A surface built largely from loops poses an awkward chemical problem: a binder must cover exposed aromatic and aliphatic side chains while accommodating the charges and backbone groups between them. The target here, a glyoxylase of beta-lactamase superfamily II from Bacteroides luti, presented such a surface to a 76-residue minibinder.

Target sequence: MDLYYKMLKIDTIVNSIFNSNTYIISDTKSSDAWLVDCGDLEPILTGLEKRQLELKGIFITHTHFDHIYGLNKITKEYPETIIYTSEVGVDALSDSKLNLSKYHEMPFVYEGCNDVVCKEGDNIKLFSEVDMQVIETPGHNPSCLSFYIPIQNVIFTGDSLIPGIKTVTYFPKSNKTLAKESEVKIMHLCNQFTIVHPGHNESILLKYLKG

Starting binder: MEHLEFLKEFFRKFRKRIRSISSKEEKKRMANALQEMFDEYPENPDDLSDEEIKFLIKFYRENYYFYRKFSKRNER

Predicted structure:
Amino acid sequence: MDLYYKMLKIDTIVNSIFNSNTYIISDTKSSDAWLVDCGDLEPILTGLEKRQLELKGIFITHTHFDHIYGLNKITKEYPETIIYTSEVGVDALSDSKLNLSKYHEMPFVYEGCNDVVCKEGDNIKLFSEVDMQVIETPGHNPSCLSFYIPIQNVIFTGDSLIPGIKTVTYFPKSNKTLAKESEVKIMHLCNQFTIVHPGHNESILLKYLKG
Amino acid sequence: MEHLEFLKEFFRKFRKRIRSISSKEEKKRMANALQEMFDEYPENPDDLSDEEIKFLIKFYRENYYFYRKFSKRNER
């Protein structure tokens, strides 16, 4: 029944560093919550505490610092939280050169050990009828993953697809060919009613993408 | 380091041009053209110097803020 799976709630936090997005995923029937990416701590805590939610895990779309810089603080607040990242992402989380924070005002390295590797086709249960599917979408960065929730017809694309913007492939470890292939892969998975939740800018219903 | 000097001069000209443009539609076209430049540069991102990477991070920030601003205003 369509009404049930529409009870999934996705809240967007626009972060202070580069206006990156963090998403809080919750369900009206559960006290569990999940994040996609992790920027500013205080808006996350406010969103979770207002509804007395327990943070179960954090999905990392890629390891550029503007998407991960809250990880040390959030894992102190929720020490049981699991960090889901790519195989490449495990090393990059704690490497300020690979996450690019070396080249920014405040270098960042993840100091915890709660991270696990996700691979293409992995399926993580968020709620009793809701699964998150892992899609490998390299190109912008080798750590890039997209996260698809089929029952809700939504996809979190990080910087692998940002509506209205060409994928950025000018940083180290980027690959223009892979980025194009990943965009095609995402579009094959999607339909005109899919909602895209990007790493920057507004979420958009795919049928309104004109480019 | 000719790549860095080219990038700085390109960015300086870009900022100067943006300030002279009053049309929101022209600013949107400029933002898109700016991103298209990166179809060719850098030829190999793994050869970038630390100073080029620092500059590109500043450019990345300005590109997303600039585009987001005019994307929202595009509906007016």
């Amino acid at each position: 029944m369509d009404l049930y799976y529409k009870m999934l709630k996705i809240d967007t936090i626009v972060n202070s560093i580069f206006n990156s997005n963090t998403y809080i995923i919750s369900d009206t029937k559960s006290s569990d919550a999940w994040l996609v990416d992790c920027g500013d701590l205080e808006p996350i805590l406010t969103g979770l505490e207002k509804r007395q939610l327990e943070l179960k895990g954090i999905f990392i779309t890629h390891t550029h610092f503007d998407h991960i810089y809250g990880l040390n603080k959030i894992t102190k607040e929720y020490p049981e939280t699991i960090i889901y990242t790519s195989e490449v992402g495990v090393d990059a989380l704690s490497d300020s050169k690979l996450n690019l924070s070396k080249y920014h005002e405040m270098p960042f390295v993840y100091e915890g050990c709660n991270d696990v590797v996700c691979k293409e086709g992995d399926n993580i249960k968020l709620f009793s009828e809701v699964d998150m599917q892992v899609i490998e979408t390299p190109g912008h960065n080798p750590s890039c993953l997209s996260f698809y929730i089929p029952i809700q017809n939504v996809i979190f694309t990080g910087d692998s697809l940002i509506p209205g913007i060409k994928t950025v492939t000018y940083f180290p470890k980027s690959n223009k060919t892979l980025a194009k292939e990943s965009e095609v892969k995402i579009m094959h998975l999607c339909n005109q009613f899919t909602i895209v939740h990007p790493g920057h800018n507004e979420s958009i219903l795919l049928k309104y993408l004109k480019g | 380091m000719e790549h860095l000097e080219f990038l700085k001069e390109f960015f300086r000209k870009f900022r100067k041009r943006i300030r002279s443009i009053s049309s929101k539609e022209e600013k949107k076209r400029m933002a898109n053209a700016l991103q298209e430049m990166f179809d060719e540069y850098p030829e190999n991102p793994d050869d970038l110097s630390d100073e080029e990477i620092k500059f590109l991070i500043k450019f990345y920030r300005e590109n997303y803020y600039f585009y987001r601003k005019f994307s929202k205003r595009n509906e007016r």

Every structure and binding effect described here was computed, not measured.

At the start, the binder's third helix laid I53, L56, I57 and Y60 across a patch formed by the target's F18, Y103, Y170, F171 and P172, while its second helix reached target K166 and Y170. Each design was made from the running best, initially this binder, and its edits were carried forward only if predicted affinity rose.

The first design, Y67->T/K72->R, left predicted affinity about level. On helix 3, threonine still touched target I165 and added a hydrogen bond to target N201, and binder R68 gained hydrogen bonds too. The salt bridge from position 72 to target E202 disappeared, however, so gains and losses may have cancelled.

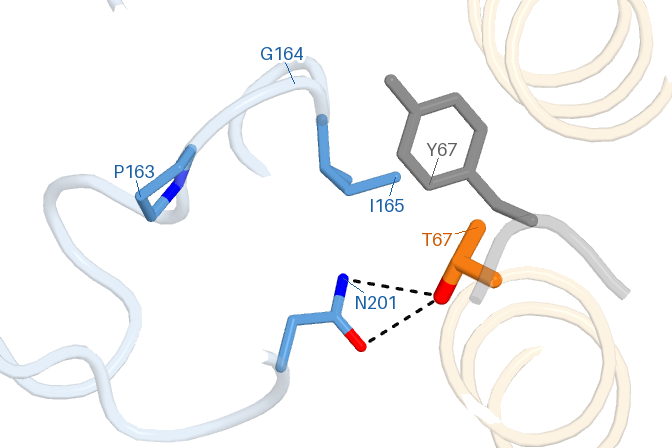
Y67->T beside target I165 and N201, with the old side chain gray, the new one orange and target residues blue. Here and below, any dashes link polar atoms that lie close in one sampled model; the text follows the consensus of the predictions, so the two can differ.

With E36->P/Y67->F/R68->K, predicted affinity fell. The new lysine paired with target E202, but phenylalanine did not hold the tyrosine's contact with target I165. Proline, which lacks a backbone NH, may also have disturbed helix 2.

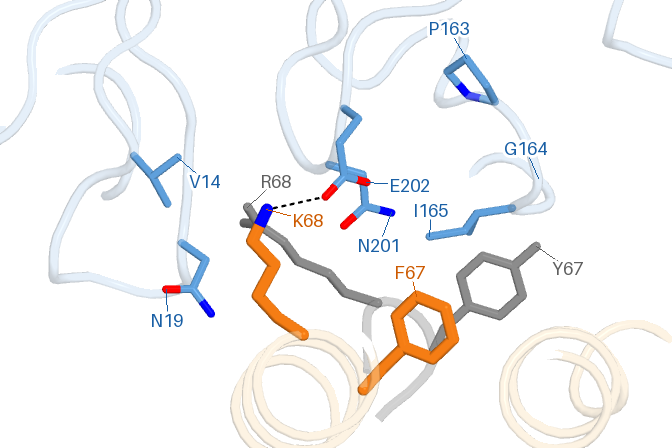
R68->K and Y67->F near target V14, I165 and E202.

Predicted affinity also fell for Y41->W/D50->K/Y65->V. Binder D50 had formed a salt bridge with target K102 and a hydrogen bond with target Y103. Lysine kept only the packing on that tyrosine and put like charges near each other, a plausible cost, though the two peripheral edits could have contributed.

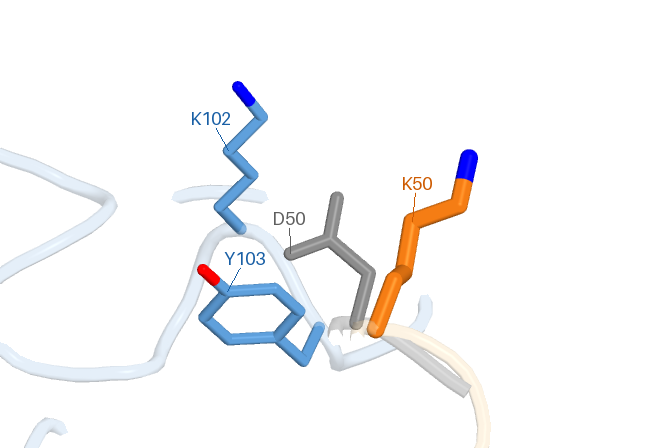
D50->K beside target K102 and Y103.

Y41->F/I53->V lowered predicted affinity. Valine still lay against target Y103 and P172, perhaps less snugly for being a carbon smaller. Position 41 lost a glancing contact with target Y170, and binder Y60 lost its hydrogen bond to target D159. No single cause stood out.

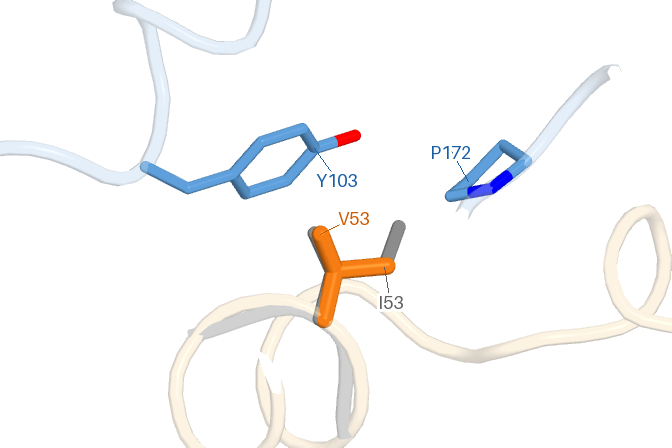
I53->V against target Y103 and P172.

Under D50->E/K54->F/Y67->G, predicted affinity dropped. Glutamate preserved the salt bridge to target K102, though not the hydrogen bond to target Y103, and phenylalanine rested on that tyrosine as lysine had. Glycine gave up target I165 and, being so flexible, may have loosened helix 3.

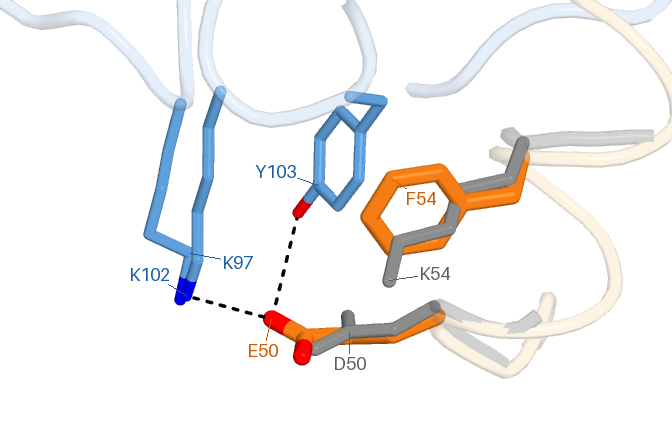
D50->E and K54->F near target K97, K102 and Y103.

With Y60->H/Y64->M, predicted affinity rose, and this design became the running best. Histidine stayed against target F18, V168, Y170 and F171, trading the tyrosine's hydrogen bonds with target D159 and H200 for one with Y170. Methionine kept target I165 and H200 but left I162, and binder N63 and Y65 gained hydrogen bonds. A smaller ring and a flexible neighbor may have seated the helix better, although neither edit was tested alone.

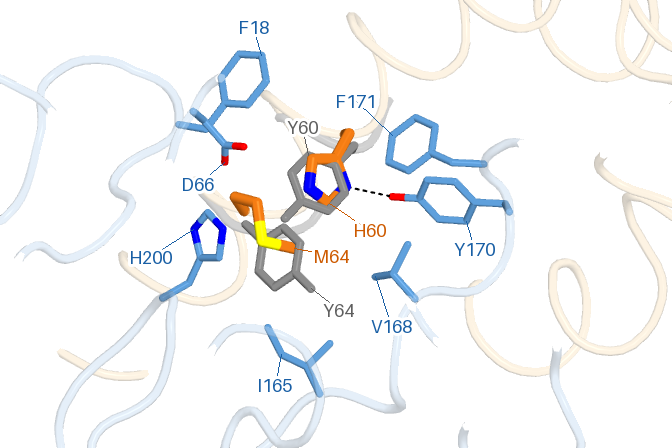
Y60->H and Y64->M among target F18, I165, Y170, F171 and H200.

P45->N/F59->S brought predicted affinity down. In the binder's loop, asparagine formed hydrogen bonds to the backbone of target T169 and F171, which proline had only grazed. But serine lost the phenylalanine's packing against target Y170, and the binder shifted on the target. The new bonds apparently did not make up for the other changes.

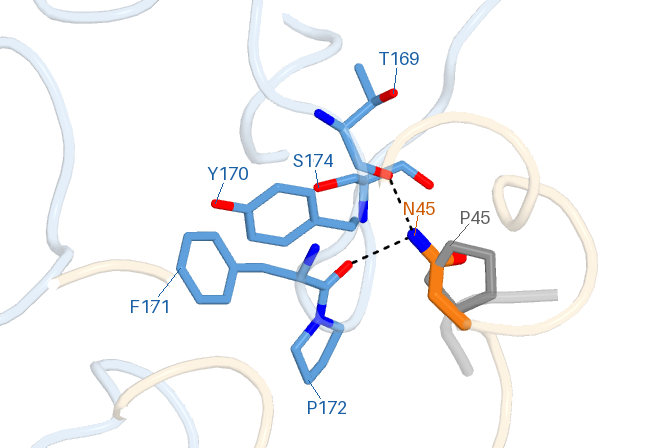
P45->N alongside target T169, Y170 and F171.

For I53->L/I57->V, predicted affinity hardly moved. Leucine retained target Y103 and P172, while valine kept target F18, F65 and F171 and exchanged L100 for Y103. The patch seemed to tolerate this reshuffling of aliphatic groups.

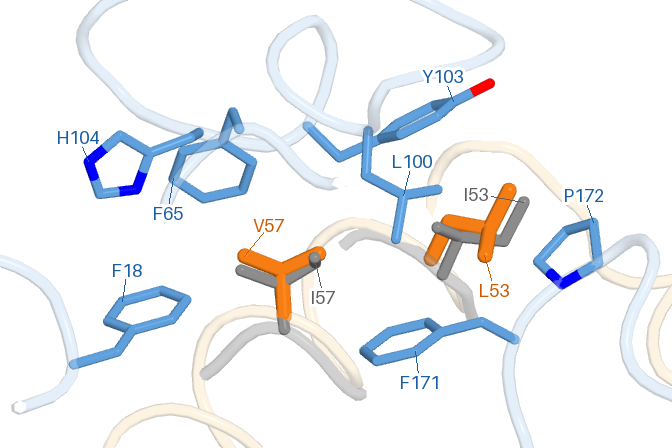
I57->V and I53->L among target F18, F65, Y103, F171 and P172.

P45->I/Y65->T/Y67->F caused a large fall in predicted affinity. Isoleucine gained contact with target F171 and S174, and phenylalanine stayed on target I165. Threonine, however, lost binder Y65's hydrogen bond to the target S16 backbone and its packing against target F18 and N19. Removing the loop proline may have cost useful rigidity, but the contacts alone did not explain so steep a fall.

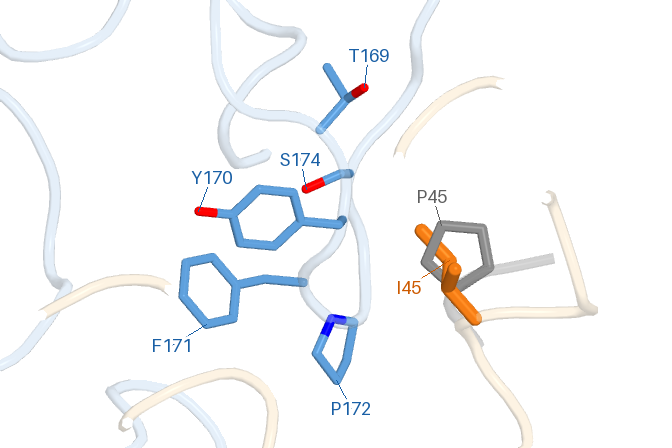
P45->I near target Y170, F171 and S174.

Predicted affinity declined with Q35->W/I57->F/M64->V. Tryptophan spread from target K166 onto I165 and V168, whereas valine lost the methionine's hold on target I165 and H200. Phenylalanine remained in the aromatic cluster and may have crowded it, since binder H60 lost contact with target F18.

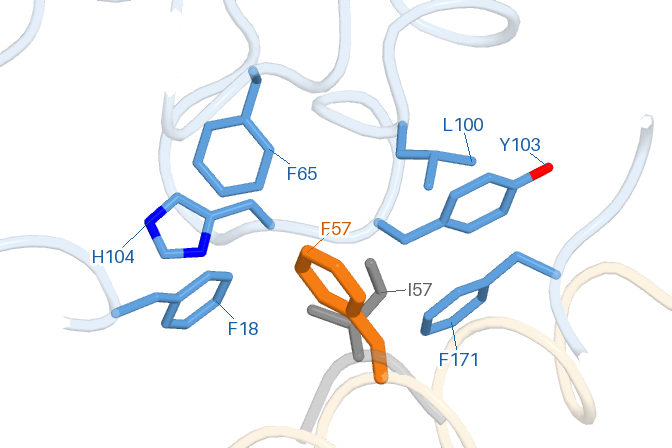
I57->F among target F18, F65, Y103 and F171.

Y65->N/R68->Q left predicted affinity essentially unchanged. Both new amides met target N19, replacing the tyrosine's wider contacts and the arginine's salt bridge to target E202. Neither old side chain therefore looked indispensable, which cautioned against blaming the earlier steep fall on the loss of binder Y65 alone.

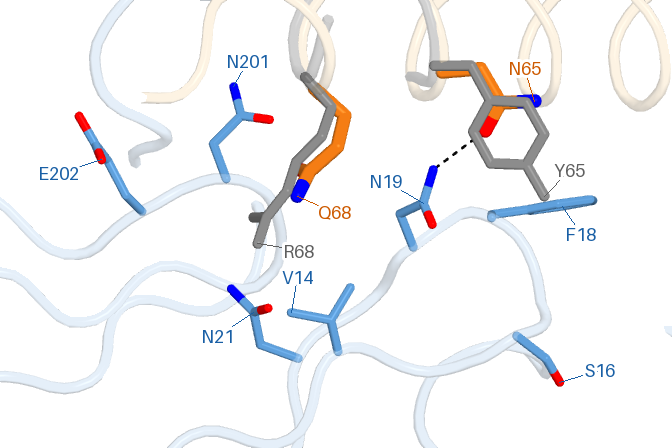
R68->Q and Y65->N near target S16, F18, N19 and E202.

With I53->L/K72->R, predicted affinity held steady. Leucine again covered target Y103 and P172, and arginine, like the lysine it replaced, only brushed target E202. Binder D50 lost its hydrogen bond to target Y103 at no evident net cost.

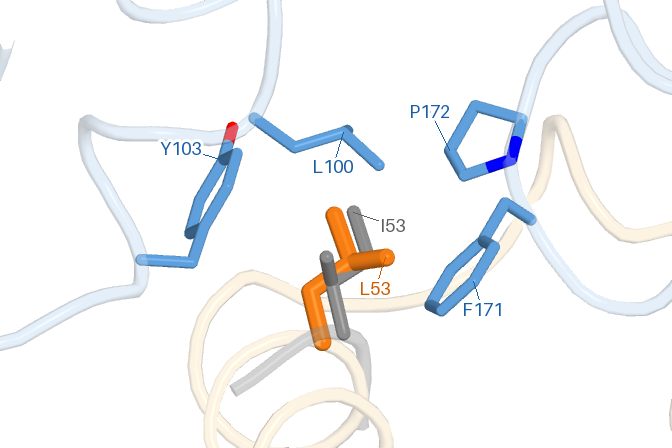
I53->L beside target Y103, F171 and P172.

After L56->D/Y65->Q/E75->K, predicted affinity fell. The edit at 75 removed an acid from near target E202, and glutamine gave up most of the tyrosine's contacts. Aspartate took the leucine's place against the rings of target Y170 and F171, where shielding a charge from water was probably costly.

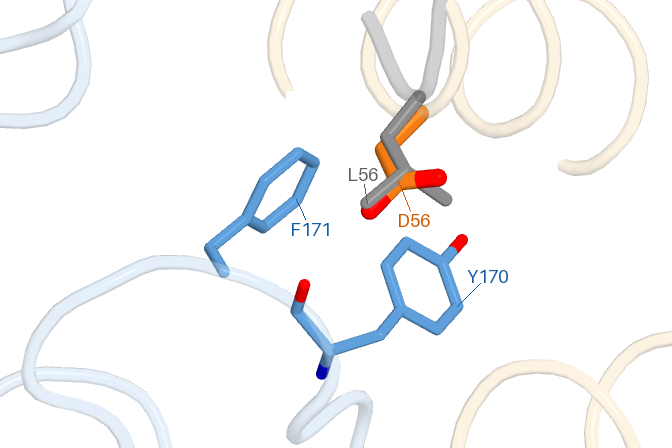
L56->D against target Y170 and F171.

H60->I/R61->I sent predicted affinity sharply down. Both isoleucines touched target F18, but position 60 lost its hydrogen bond to target Y170 and its contact with V168, and binder I57 slipped off target F65 and L100. This suggested that position 60 suited a flat, polar ring, although losing the arginine may also have mattered.

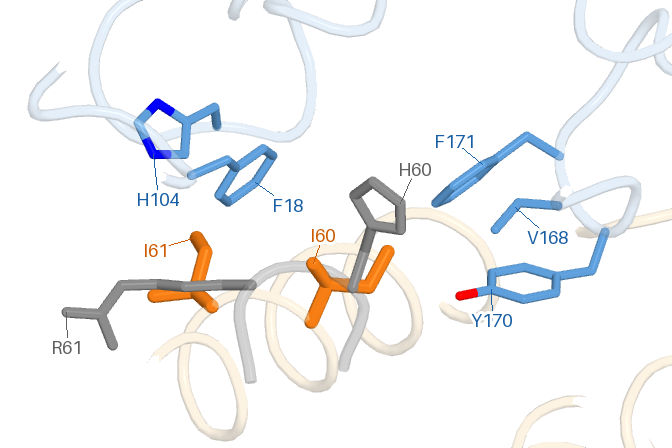
H60->I and R61->I near target F18, V168, Y170 and F171.

For E36->S/P42->K/I57->V, predicted affinity rose, giving a new running best. Valine again exchanged target L100 for Y103, serine skimmed target K166, and lysine gave up the proline's contact with target Y170. Binder D39 traded its salt bridge with target K166 for a hydrogen bond to the target T169 backbone, while binder Q35 bonded to the backbone of target K166 and settled against Y170. Because I57->V had appeared in a neutral design, the gain may have come from helix 2 repositioning, but no edit was isolated.

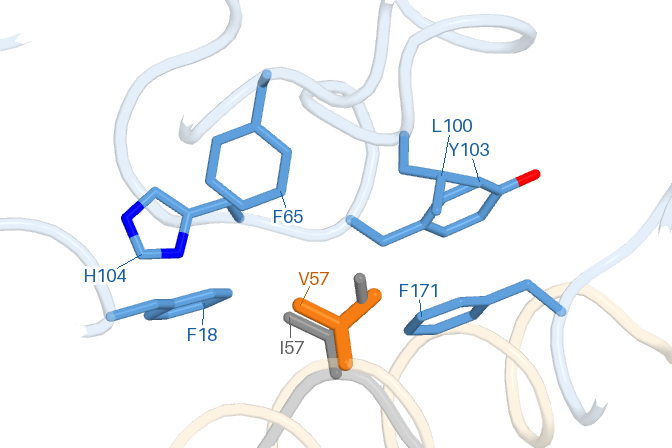
I57->V among target F18, F65, L100, Y103 and F171.

F59->Y/R61->H/E75->D reduced predicted affinity. Tyrosine kept target Y170, histidine kept target F18, and position 75 still had no stable partner. The cost may have been indirect, as binder Q35, E40 and R68 lost contacts with target Y170, K176 and N19, respectively.

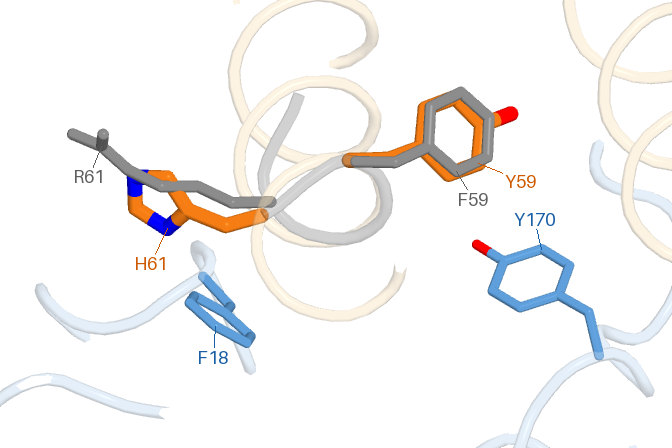
R61->H and F59->Y beside target F18 and Y170.

The best design overall carried E36->S/P42->K/I57->V/Y60->H/Y64->M. Its predicted affinity was higher than the starting binder's, and its interface was modelled with confidence.

Final binder: MEHLEFLKEFFRKFRKRIRSISSKEEKKRMANALQSMFDEYKENPDDLSDEEIKFLVKFHRENMYFYRKFSKRNER

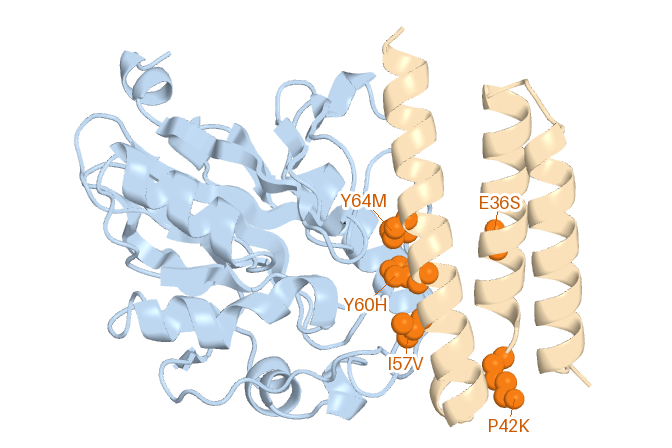
The final complex, with the target pale blue, the binder pale orange and the side chains that differ from the start as orange spheres.

Taken together, the predictions favored a binder whose third helix covered the target's aromatic patch with moderately sized aliphatic side chains: isoleucine or leucine at 53, leucine at 56, and valine or isoleucine at 57. Beside these they favored histidine at 60, bonded to target Y170, together with methionine at 64 reaching target I165 and H200. Around that core, the preferred binder kept F38 and F59 on target Y170, R61 on target F18, and D50 paired with target K102, while its polar Q35 and D39 bonded to the target's loop backbone.

The changes to avoid were less certain, since each came with other edits. Predicted affinity fell in designs with a charge at binder position 56, a positive charge at 50, a bulky ring at 57, short side chains at 59 or 64, a new proline or glycine within a helix, or a replacement for P45. It fell furthest in those that put isoleucine at 45, or at 60 and 61.